The surface covered by the binder on AF_1994, an uncharacterized protein from Archaeoglobus fulgidus, was assembled from helices, strands and loops. It mixed aromatic and aliphatic side chains with acidic and other polar groups.

Target sequence: SVTVGHTTVYYTNVPDAKAEVLAGYLQEEFGFTSDTDILLSMSGNEYEVRIPSSYSSPSEVEESFKVYFALLASRVSEEVFFGSPVKLVLVTHQNDELFAVKNQYSFEKAGRVFVYFKGVDREQAFNLANYLESLVGENYDWDVIFEQSEGVYHVVPFVGINDASELTPEMENSYQSMATELEDVLGGDVVVHLVNFEGYEVAAFEG

The binder was a nanobody of 120 residues, which at the outset could not be placed on the target with confidence.

Starting sequence: QGQLVESGGGLVQPGGSLRLSCADAGSIFSSYYMAWYRQAPGKERELVARITSGDSTNYADFVKGRFTISRDNAKSTLYLQMNSLKPEDTAMYYCARVRYSGSSFGYDYWGQGTRVTVSA

Predicted complex (target, then binder):
């Protein structure tokens, strides 16, 4: 095993160095203040990371946490395992499975703006991350999905509102301006899709 | 720049009022709630109130209509208006950025805190 702070990783079929990077990454991400045991294994080409929680049953896990956890799988894949397939498993303290996800995206960042991308190149994802960081500053976390479909760039920022009734005219104007400006940044047609923390779309803006 | 700074705490008599402020409360683009938490000596930190980018609010049961969370986007400032204060409200009060609902598991950013003391 290897320990960083309060995070101990018990591992099989994984190099010591990668287990240590994982321990550090999860300690920083979760900020555990109590000793926490992570199980790491590799089967075939997929890493499995089992992360304990205080939840007792699957129904206790909020949808917003499941969305977060799914995005975390992509970050762990890229930041710890160099893009290798990753399965994250949320478990009880008895190691009973509550919820599992696999990485679905590549990952780029600027400051604390996190861009999860698929079907676009890394340079475009980096340009998107830098543009968004210019709007919010380096110390604000922002999760954004970035994809291309049928010649259109889809930029999907997660926003801190629950539904469309919470949109203000100021927000609408700001996101419309963003959609328009992103057509220059990305070099093509853009739609910006605002999603709530549960992953449901609350508005869309065409560039 | 992203640094949370609380103010407005102090000593007050039961039944009194205070207004707490938190500077640098975020952006309309932010994917976070803003929240107030409190921690009494020897107790765990607990949620008091939270507010979304769209001004939707939630309160802990113990608030019972006595506190109001609000924000001023032009000033990038979060507020907690506390009325009808009781001795059990004595605590350090912290503002926080909250990444997702229902859990402290989300690794929220915390301010330094401002002390509220309610004593006879």
């Amino acid at each position: 095993s290897v320990t960083v702070g309060h995070t101990t990783v018990y591992y099989t079929n994984v190099p010591d160095a990668k287990a240590e990077v994982l321990a550090g990454y999860l300690q920083e991400e979760f900020g555990f203040t109590s000793d926490t045991d992570i199980l790491l294994s590799m089967s075939g080409n997929e890493y499995e990371v089992r992360i304990p929680s205080s939840y007792s049953s699957p129904s206790e896990v909020e949808e917003s946490f499941k969305v977060y956890f799914a995005l975390l799988a992509s970050r762990v894949s890229e930041e710890v395992f160099f893009g290798s397939p990753v399965k994250l498993v949320l478990v009880t303290h008895q190691n009973d499975e509550l919820f599992a996800v696999k990485n679905q995206y590549s990952f780029e960042k600027a400051g604390r703006v996190f861009v999860y991308f698929k079907g676009v190149d890394r340079e475009q994802a980096f340009n998107l991350a830098n543009y968004l960081e210019s709007l919010v500053g380096e110390n604000y976390d922002w999760d954004v999905i970035f994809e291309q479909s049928e010649g259109v760039y889809h930029v999907v920022p997660f926003v801190g509102i629950n539904d469309a009734s919470e949109l203000t005219p100021e927000m609408e104007n700001s996101y419309q301006s963003m959609a328009t400006e992103l057509e220059d940044v990305l070099g093509g047609d853009v739609v910006v899709h605002l999603v709530n923390f549960e992953g449901y779309e609350v508005a869309a803006f065409e560039g | 720049q992203g640094q949370l700074v609380e103010s407005g705490g102090g000593l007050v008599q039961p039944g009194g009022s205070l207004r707490l402020s938190c500077a640098d409360a975020g952006s309309i683009f932010s994917s976070y709630y803003m929240a107030w938490y409190r921690q009494a000596p020897g107790k765990e930190r607990e949620l008091v109130a939270r507010i979304t980018s769209g001004d939707s609010t939630n309160y802990a049961d113990f608030v019972k209509g006595r506190f109001t969370i609000s924000r001023d986007n032009a000033k990038s400032t979060l507020y907690l208006q506390m009325n009808s204060l009781k001795p059990e409200d004595t605590a350090m009060y912290y503002c926080a950025r909250v990444r997702y609902s229902g859990s402290s598991f989300g690794y929220d950013y915390w301010g330094q805190g401002t002390r509220v003391t309610v004593s006879a």

All structures and outcomes described here were computed, and remain unverified by experiment. Each design was made by mutating the template, the best binder so far, and was compared with it.

## Design 1: position 104

Given the mutation of Ser104 to Lys in CDR3, the model expected greatly improved binding. The binder acquired a defined pose, with Lys104 lying against target Ser54 and Tyr55. Lysine's long hydrocarbon stem may have supplied packing surface that serine lacked. This design became the template.

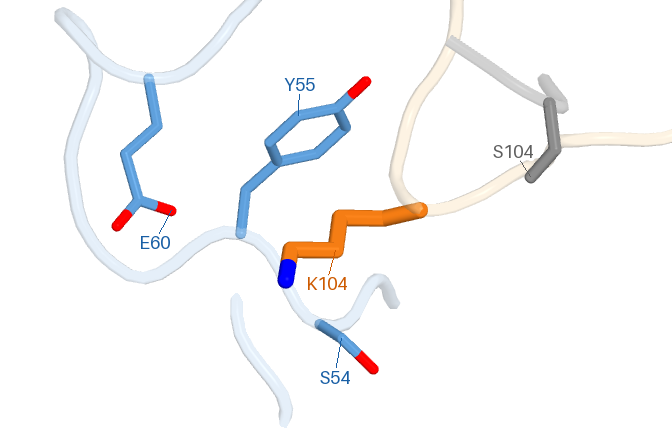
Ser104 to Lys near target Ser54, Tyr55 and Glu60, with the old binder laid onto the new pose, the old side chain gray, the new one orange and target residues blue. Here and below, any dashes link polar atoms that lie close in one sampled model; a bond that most other predictions lack is treated as absent in the text.

## Design 2: positions 28, 103 and 104

For Ile28 to Thr, Ser103 to Thr and Lys104 to Pro, the direction of predicted binding was steeply downward. In the template, Ile28 had rested on target Glu170 and Ser174, while Ser103 had hydrogen-bonded to target Tyr55 and Glu62. No reliable pose remained. A branched residue followed by proline may have distorted CDR3, although the mutations were not tested separately.

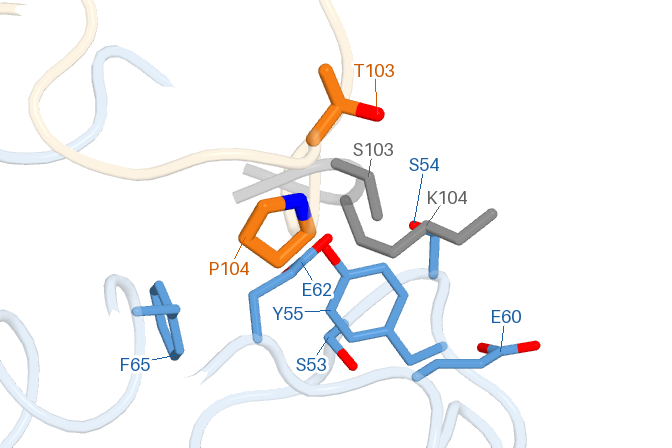
Lys104 to Pro and Ser103 to Thr, with target residues including Ser54, Tyr55 and Glu62.

## Design 3: positions 28, 104 and 105

Should Ile28 be changed to Thr, Lys104 to Ser and Phe105 to Leu, the model predicted, recognition would deteriorate sharply. Phe105 had nestled among target Phe30, Phe32, Ile51, Ser53, Phe65 and Leu90. Leucine reached only Phe65, suggesting that it was too small for this aromatic pocket. Thr28 and Ser104 merely grazed the target, and binder Ser103 lost its hydrogen bonds to target Glu62.

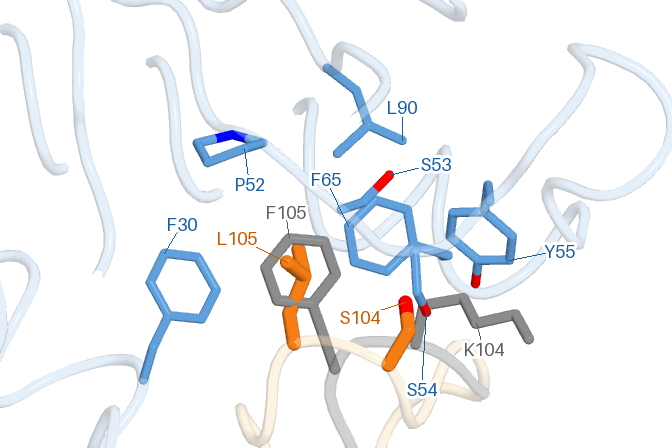
Phe105 to Leu and Lys104 to Ser, with target residues including Phe30, Tyr55, Phe65 and Leu90.

## Design 4: positions 28, 30 and 104

With Ile28 to Thr, Ser30 to Ala and Lys104 to Ser, the computed binding outlook was negative. Ala30 kept serine's backbone hydrogen bond to target Gly160 and its packing on Met171, and added a backbone bond to target Tyr140. The cost therefore probably lay elsewhere: packing faded at binder positions 28, 101 and 104, and the backbone of binder Ser103 released target Tyr55 and Glu62.

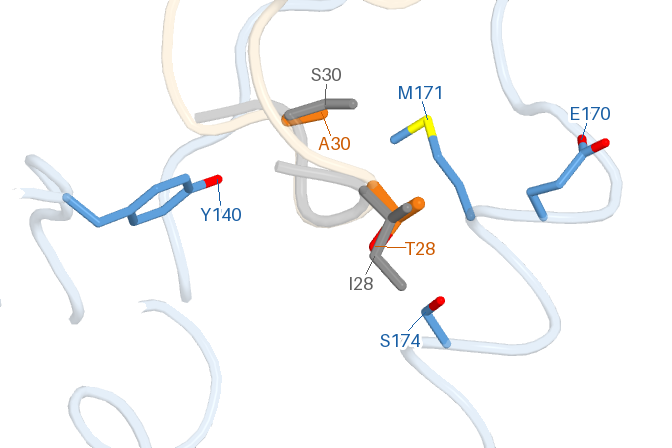
Ser30 to Ala and Ile28 to Thr beside target Tyr140, Glu170, Met171 and Ser174.

## Design 5: positions 28, 29 and 104

Carrying Ile28 to Thr, Phe29 to Tyr and Lys104 to Ser, the binder formed a predicted interaction that roughly matched the template's. Like phenylalanine, Tyr29 sat among target Leu135, Val136, Trp142, Ser174, Tyr175 and Met178, so this hydrophobic pocket apparently tolerated a hydroxyl. Thr28 still lay against target Glu170, and Ser104 hydrogen-bonded to target Ser54, perhaps offsetting lost contacts with target Glu62. The template was retained.

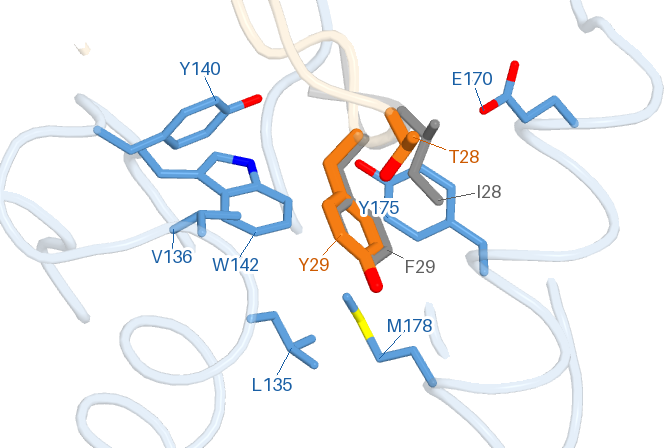
Phe29 to Tyr and Ile28 to Thr, with target residues including Leu135, Trp142, Glu170 and Tyr175.

## Design 6: positions 28, 98 and 104

Given Ile28 to Thr, Val98 to Ile and Lys104 to Ser, modelled binding was probably diminished. Thr28 exchanged packing on target Ser174 for a hydrogen bond. Val98 had only brushed target Phe197, and neither Ile98 nor Ser104 held a lasting contact. Binder Ser103 again lost its bonds to target Glu62, so losses in CDR3 may have outweighed the new bond.

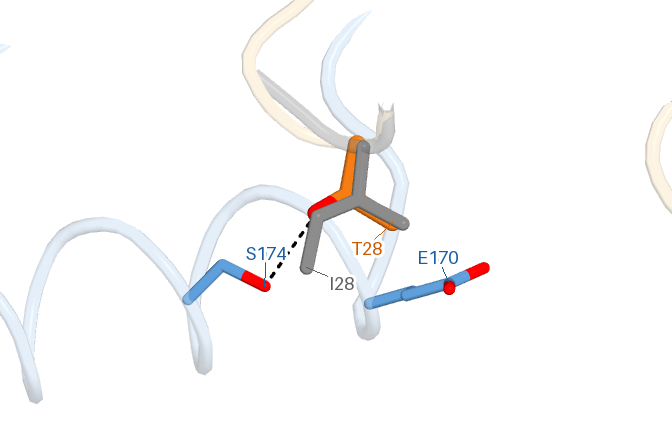
Ile28 to Thr beside target Glu170 and Ser174.

## Design 7: position 28

For Ile28 to Pro alone, predicted binding moved slightly upward. Proline covered target Glu170 and Ser174 as isoleucine had, while binder Tyr107 lost its packing on target Phe30. These contacts did not explain the gain, though proline may have stiffened CDR1 in a suitable shape. The new template carried Pro28 and Lys104.

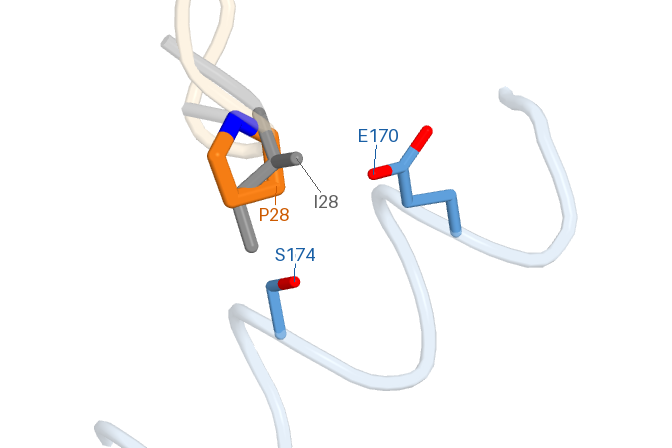
Ile28 to Pro beside target Glu170 and Ser174.

## Design 8: positions 28, 104 and 105

Were Pro28 changed to Thr, Lys104 to Ser and Phe105 to Tyr, recognition was expected to deteriorate greatly. Tyr105 hydrogen-bonded to the backbone of target Pro52 and Ser53 but gave up target Tyr55, Phe65 and Leu90. Satisfying the hydroxyl may have drawn the ring away from its hydrophobic partners. In addition, Thr28 traded packing for a hydrogen bond to target Ser174, and Ser104 scarcely reached target Ser54.

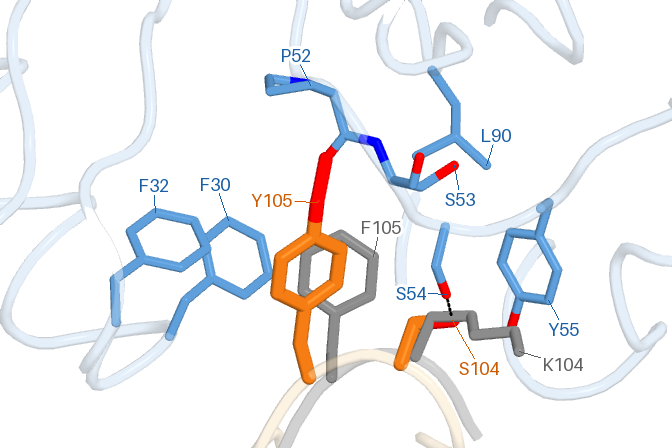
Phe105 to Tyr and Lys104 to Ser, with target residues including Phe30, Phe32, Pro52 and Ser53.

## Design 9: positions 28, 104 and 106

The predicted binding outlook for Pro28 to Thr, Lys104 to Ser and Gly106 to Pro was strongly negative. Gly106 had lightly touched target Phe30, whereas proline found no stable partner. The pose shifted, packing at positions 28 and 104 dwindled, and binder Ser103 lost its bonds to target Glu62. The loop may have needed a backbone conformation open to glycine but closed to proline.

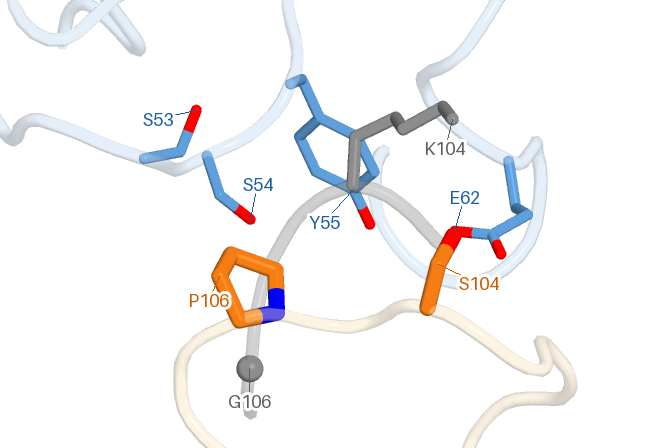
Lys104 to Ser and Gly106 to Pro near target Ser53, Ser54, Tyr55 and Glu62, with the old binder laid onto the new pose.

## Design 10: positions 28, 52 and 104

Carrying Pro28 to Thr, Thr52 to Ser and Lys104 to Ser, the binder was predicted to interact far more weakly than the template. Thr52 in CDR2 had hydrogen-bonded to target Glu166, but the mutant could not be placed reliably. Serine retains a hydroxyl, so that contact alone did not explain the result.

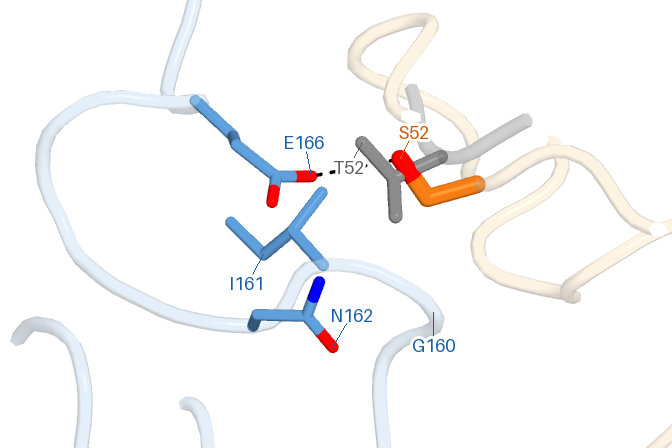
Thr52 to Ser beside target Gly160, Ile161, Asn162 and Glu166.

## Design 11: positions 28, 101 and 104

Given Pro28 to Thr, Ser101 to Pro and Lys104 to Ser, the model expected greatly diminished binding. The backbone of Ser101 had hydrogen-bonded to target Ser64 and Phe65, and no dependable pose survived. Proline cannot donate a backbone hydrogen bond, but the accompanying mutations prevented assigning the loss to it.

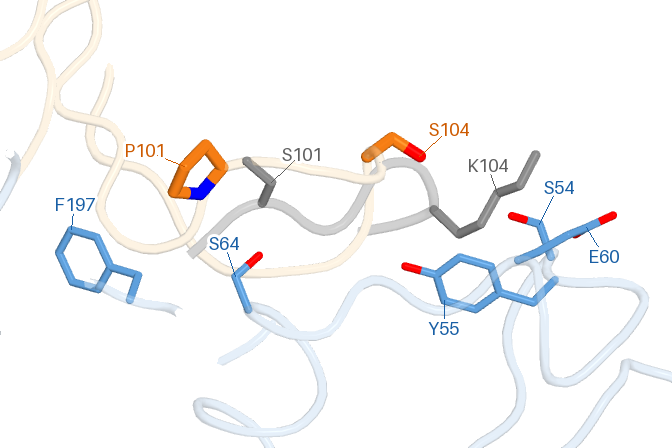
Ser101 to Pro and Lys104 to Ser near target Ser54, Tyr55, Glu60, Ser64 and Phe197.

## Design 12: positions 27, 98, 101, 104 and 107

For Ser27 to Asp, Val98 to Ile, Ser101 to Pro, Lys104 to Ser and Tyr107 to Thr, the direction of predicted binding was upward. Asp27, a good acceptor, hydrogen-bonded to target Tyr140, where serine had only packed. Binder Pro28 left target Glu170 for that same tyrosine, and binder Phe29 and Tyr32 gained hydrogen bonds to target Tyr140 and Asp141, respectively.

Pro101 kept the backbone bond to target Ser64, lost that to Phe65, and laid its ring against target Phe197. Ser104 rested on target Tyr55, Ile98 and Thr107 made little or no contact, and binder Ser103 lost its bonds to target Glu62. Closer engagement of CDR1 plausibly helped, though no mutation was isolated. Pro101 and Ser104 had also appeared in design 11, so the surrounding sequence evidently mattered. All five mutations entered the template.

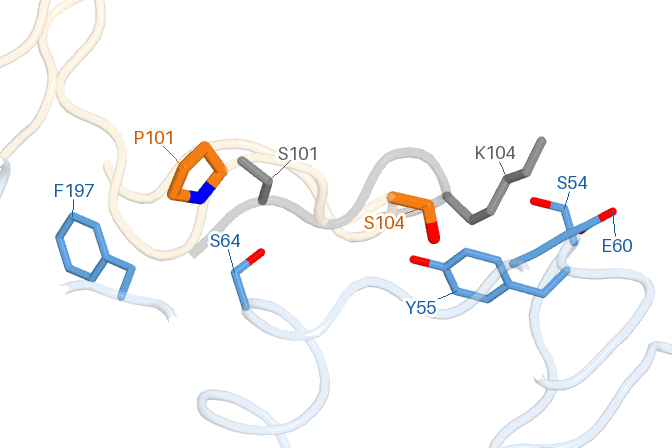
Ser101 to Pro and Lys104 to Ser near target Ser54, Tyr55, Glu60, Ser64 and Phe197.

## Design 13: positions 28, 33 and 100

Should Pro28 be changed to Met, Tyr33 to Leu and Tyr100 to Ile, the model indicated, recognition would deteriorate severely. Pro28 had leaned on target Tyr140. Tyr33 had covered target Gly160, Ile161 and Phe197 and hydrogen-bonded to Asn162. Tyr100 had lain among target Ser64, Val67, Tyr68, Leu71, Phe158 and Phe197 and bonded to Asp143. The pose became uncertain, perhaps because the aliphatic replacements offered neither broad rings nor hydroxyls.

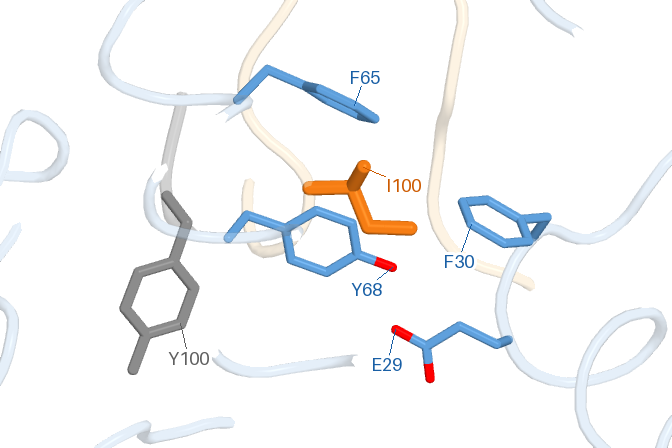
Tyr100 to Ile near target Glu29, Phe30, Phe65 and Tyr68, with the old binder laid onto the new pose.

## Design 14: positions 27, 98 and 101

With Asp27 to Ser, Ile98 to Val and Pro101 to Ala, the modelled binding outlook was negative. Ser27 still bonded to target Tyr140, and Val98 made no persistent contact. Ala101 kept the bond to target Ser64 but lay against Glu62 instead of Phe197. Although binder Phe29 regained target Met178, the recently acquired contacts of binder Pro28, Phe29 and Tyr32 with target Tyr140 and Asp141 disappeared, a possible reason for the decline.

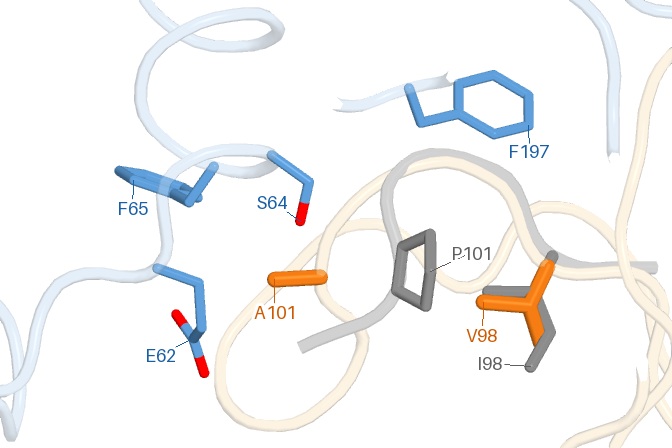
Pro101 to Ala and Ile98 to Val near target Glu62, Ser64, Phe65 and Phe197.

## The resulting binder

Design 12 was the best overall, with far better predicted binding than the start and a moderately confident interface. It carried Ser27 to Asp, Ile28 to Pro, Val98 to Ile, Ser101 to Pro and Tyr107 to Thr, while position 104 had returned to serine.

Final sequence: QGQLVESGGGLVQPGGSLRLSCADAGDPFSSYYMAWYRQAPGKERELVARITSGDSTNYADFVKGRFTISRDNAKSTLYLQMNSLKPEDTAMYYCARIRYPGSSFGTDYWGQGTRVTVSA

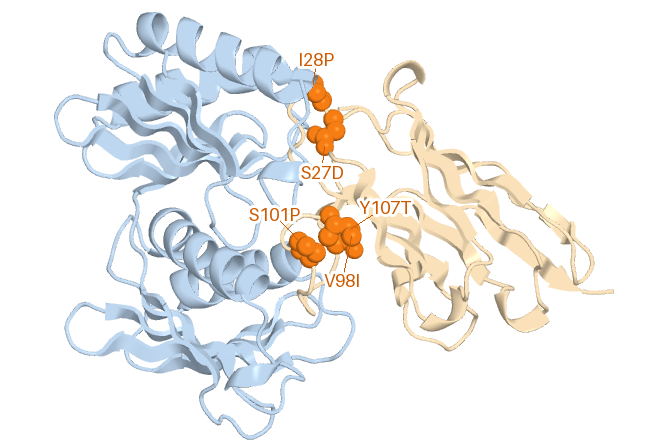
The whole final complex, with the target pale blue, the binder pale orange and side chains that differ from the start as orange spheres.

The predictions favored a binder built on aromatic anchors: phenylalanine or tyrosine at 29, tyrosines that both packed and hydrogen-bonded at 33 and 100, and phenylalanine at 105. Around these, they favored Asp27, Pro28 and Pro101 in combination, with CDR1 close against target Tyr140 and Asp141. Polar support came from binder Thr52 and Ser56, bonded to target Glu166, and from a salt bridge between binder Arg99 and target Asp143. Lysine at 104 helped initially, but serine served in the final setting.

The predictions disfavored designs with aliphatic residues at 33 and 100, leucine or tyrosine at 105, proline at 104 or 106, or serine at 52, and no design with threonine at 28 improved on its template. Each of these mutations was tested alongside others, so the cautions applied most firmly to the combinations.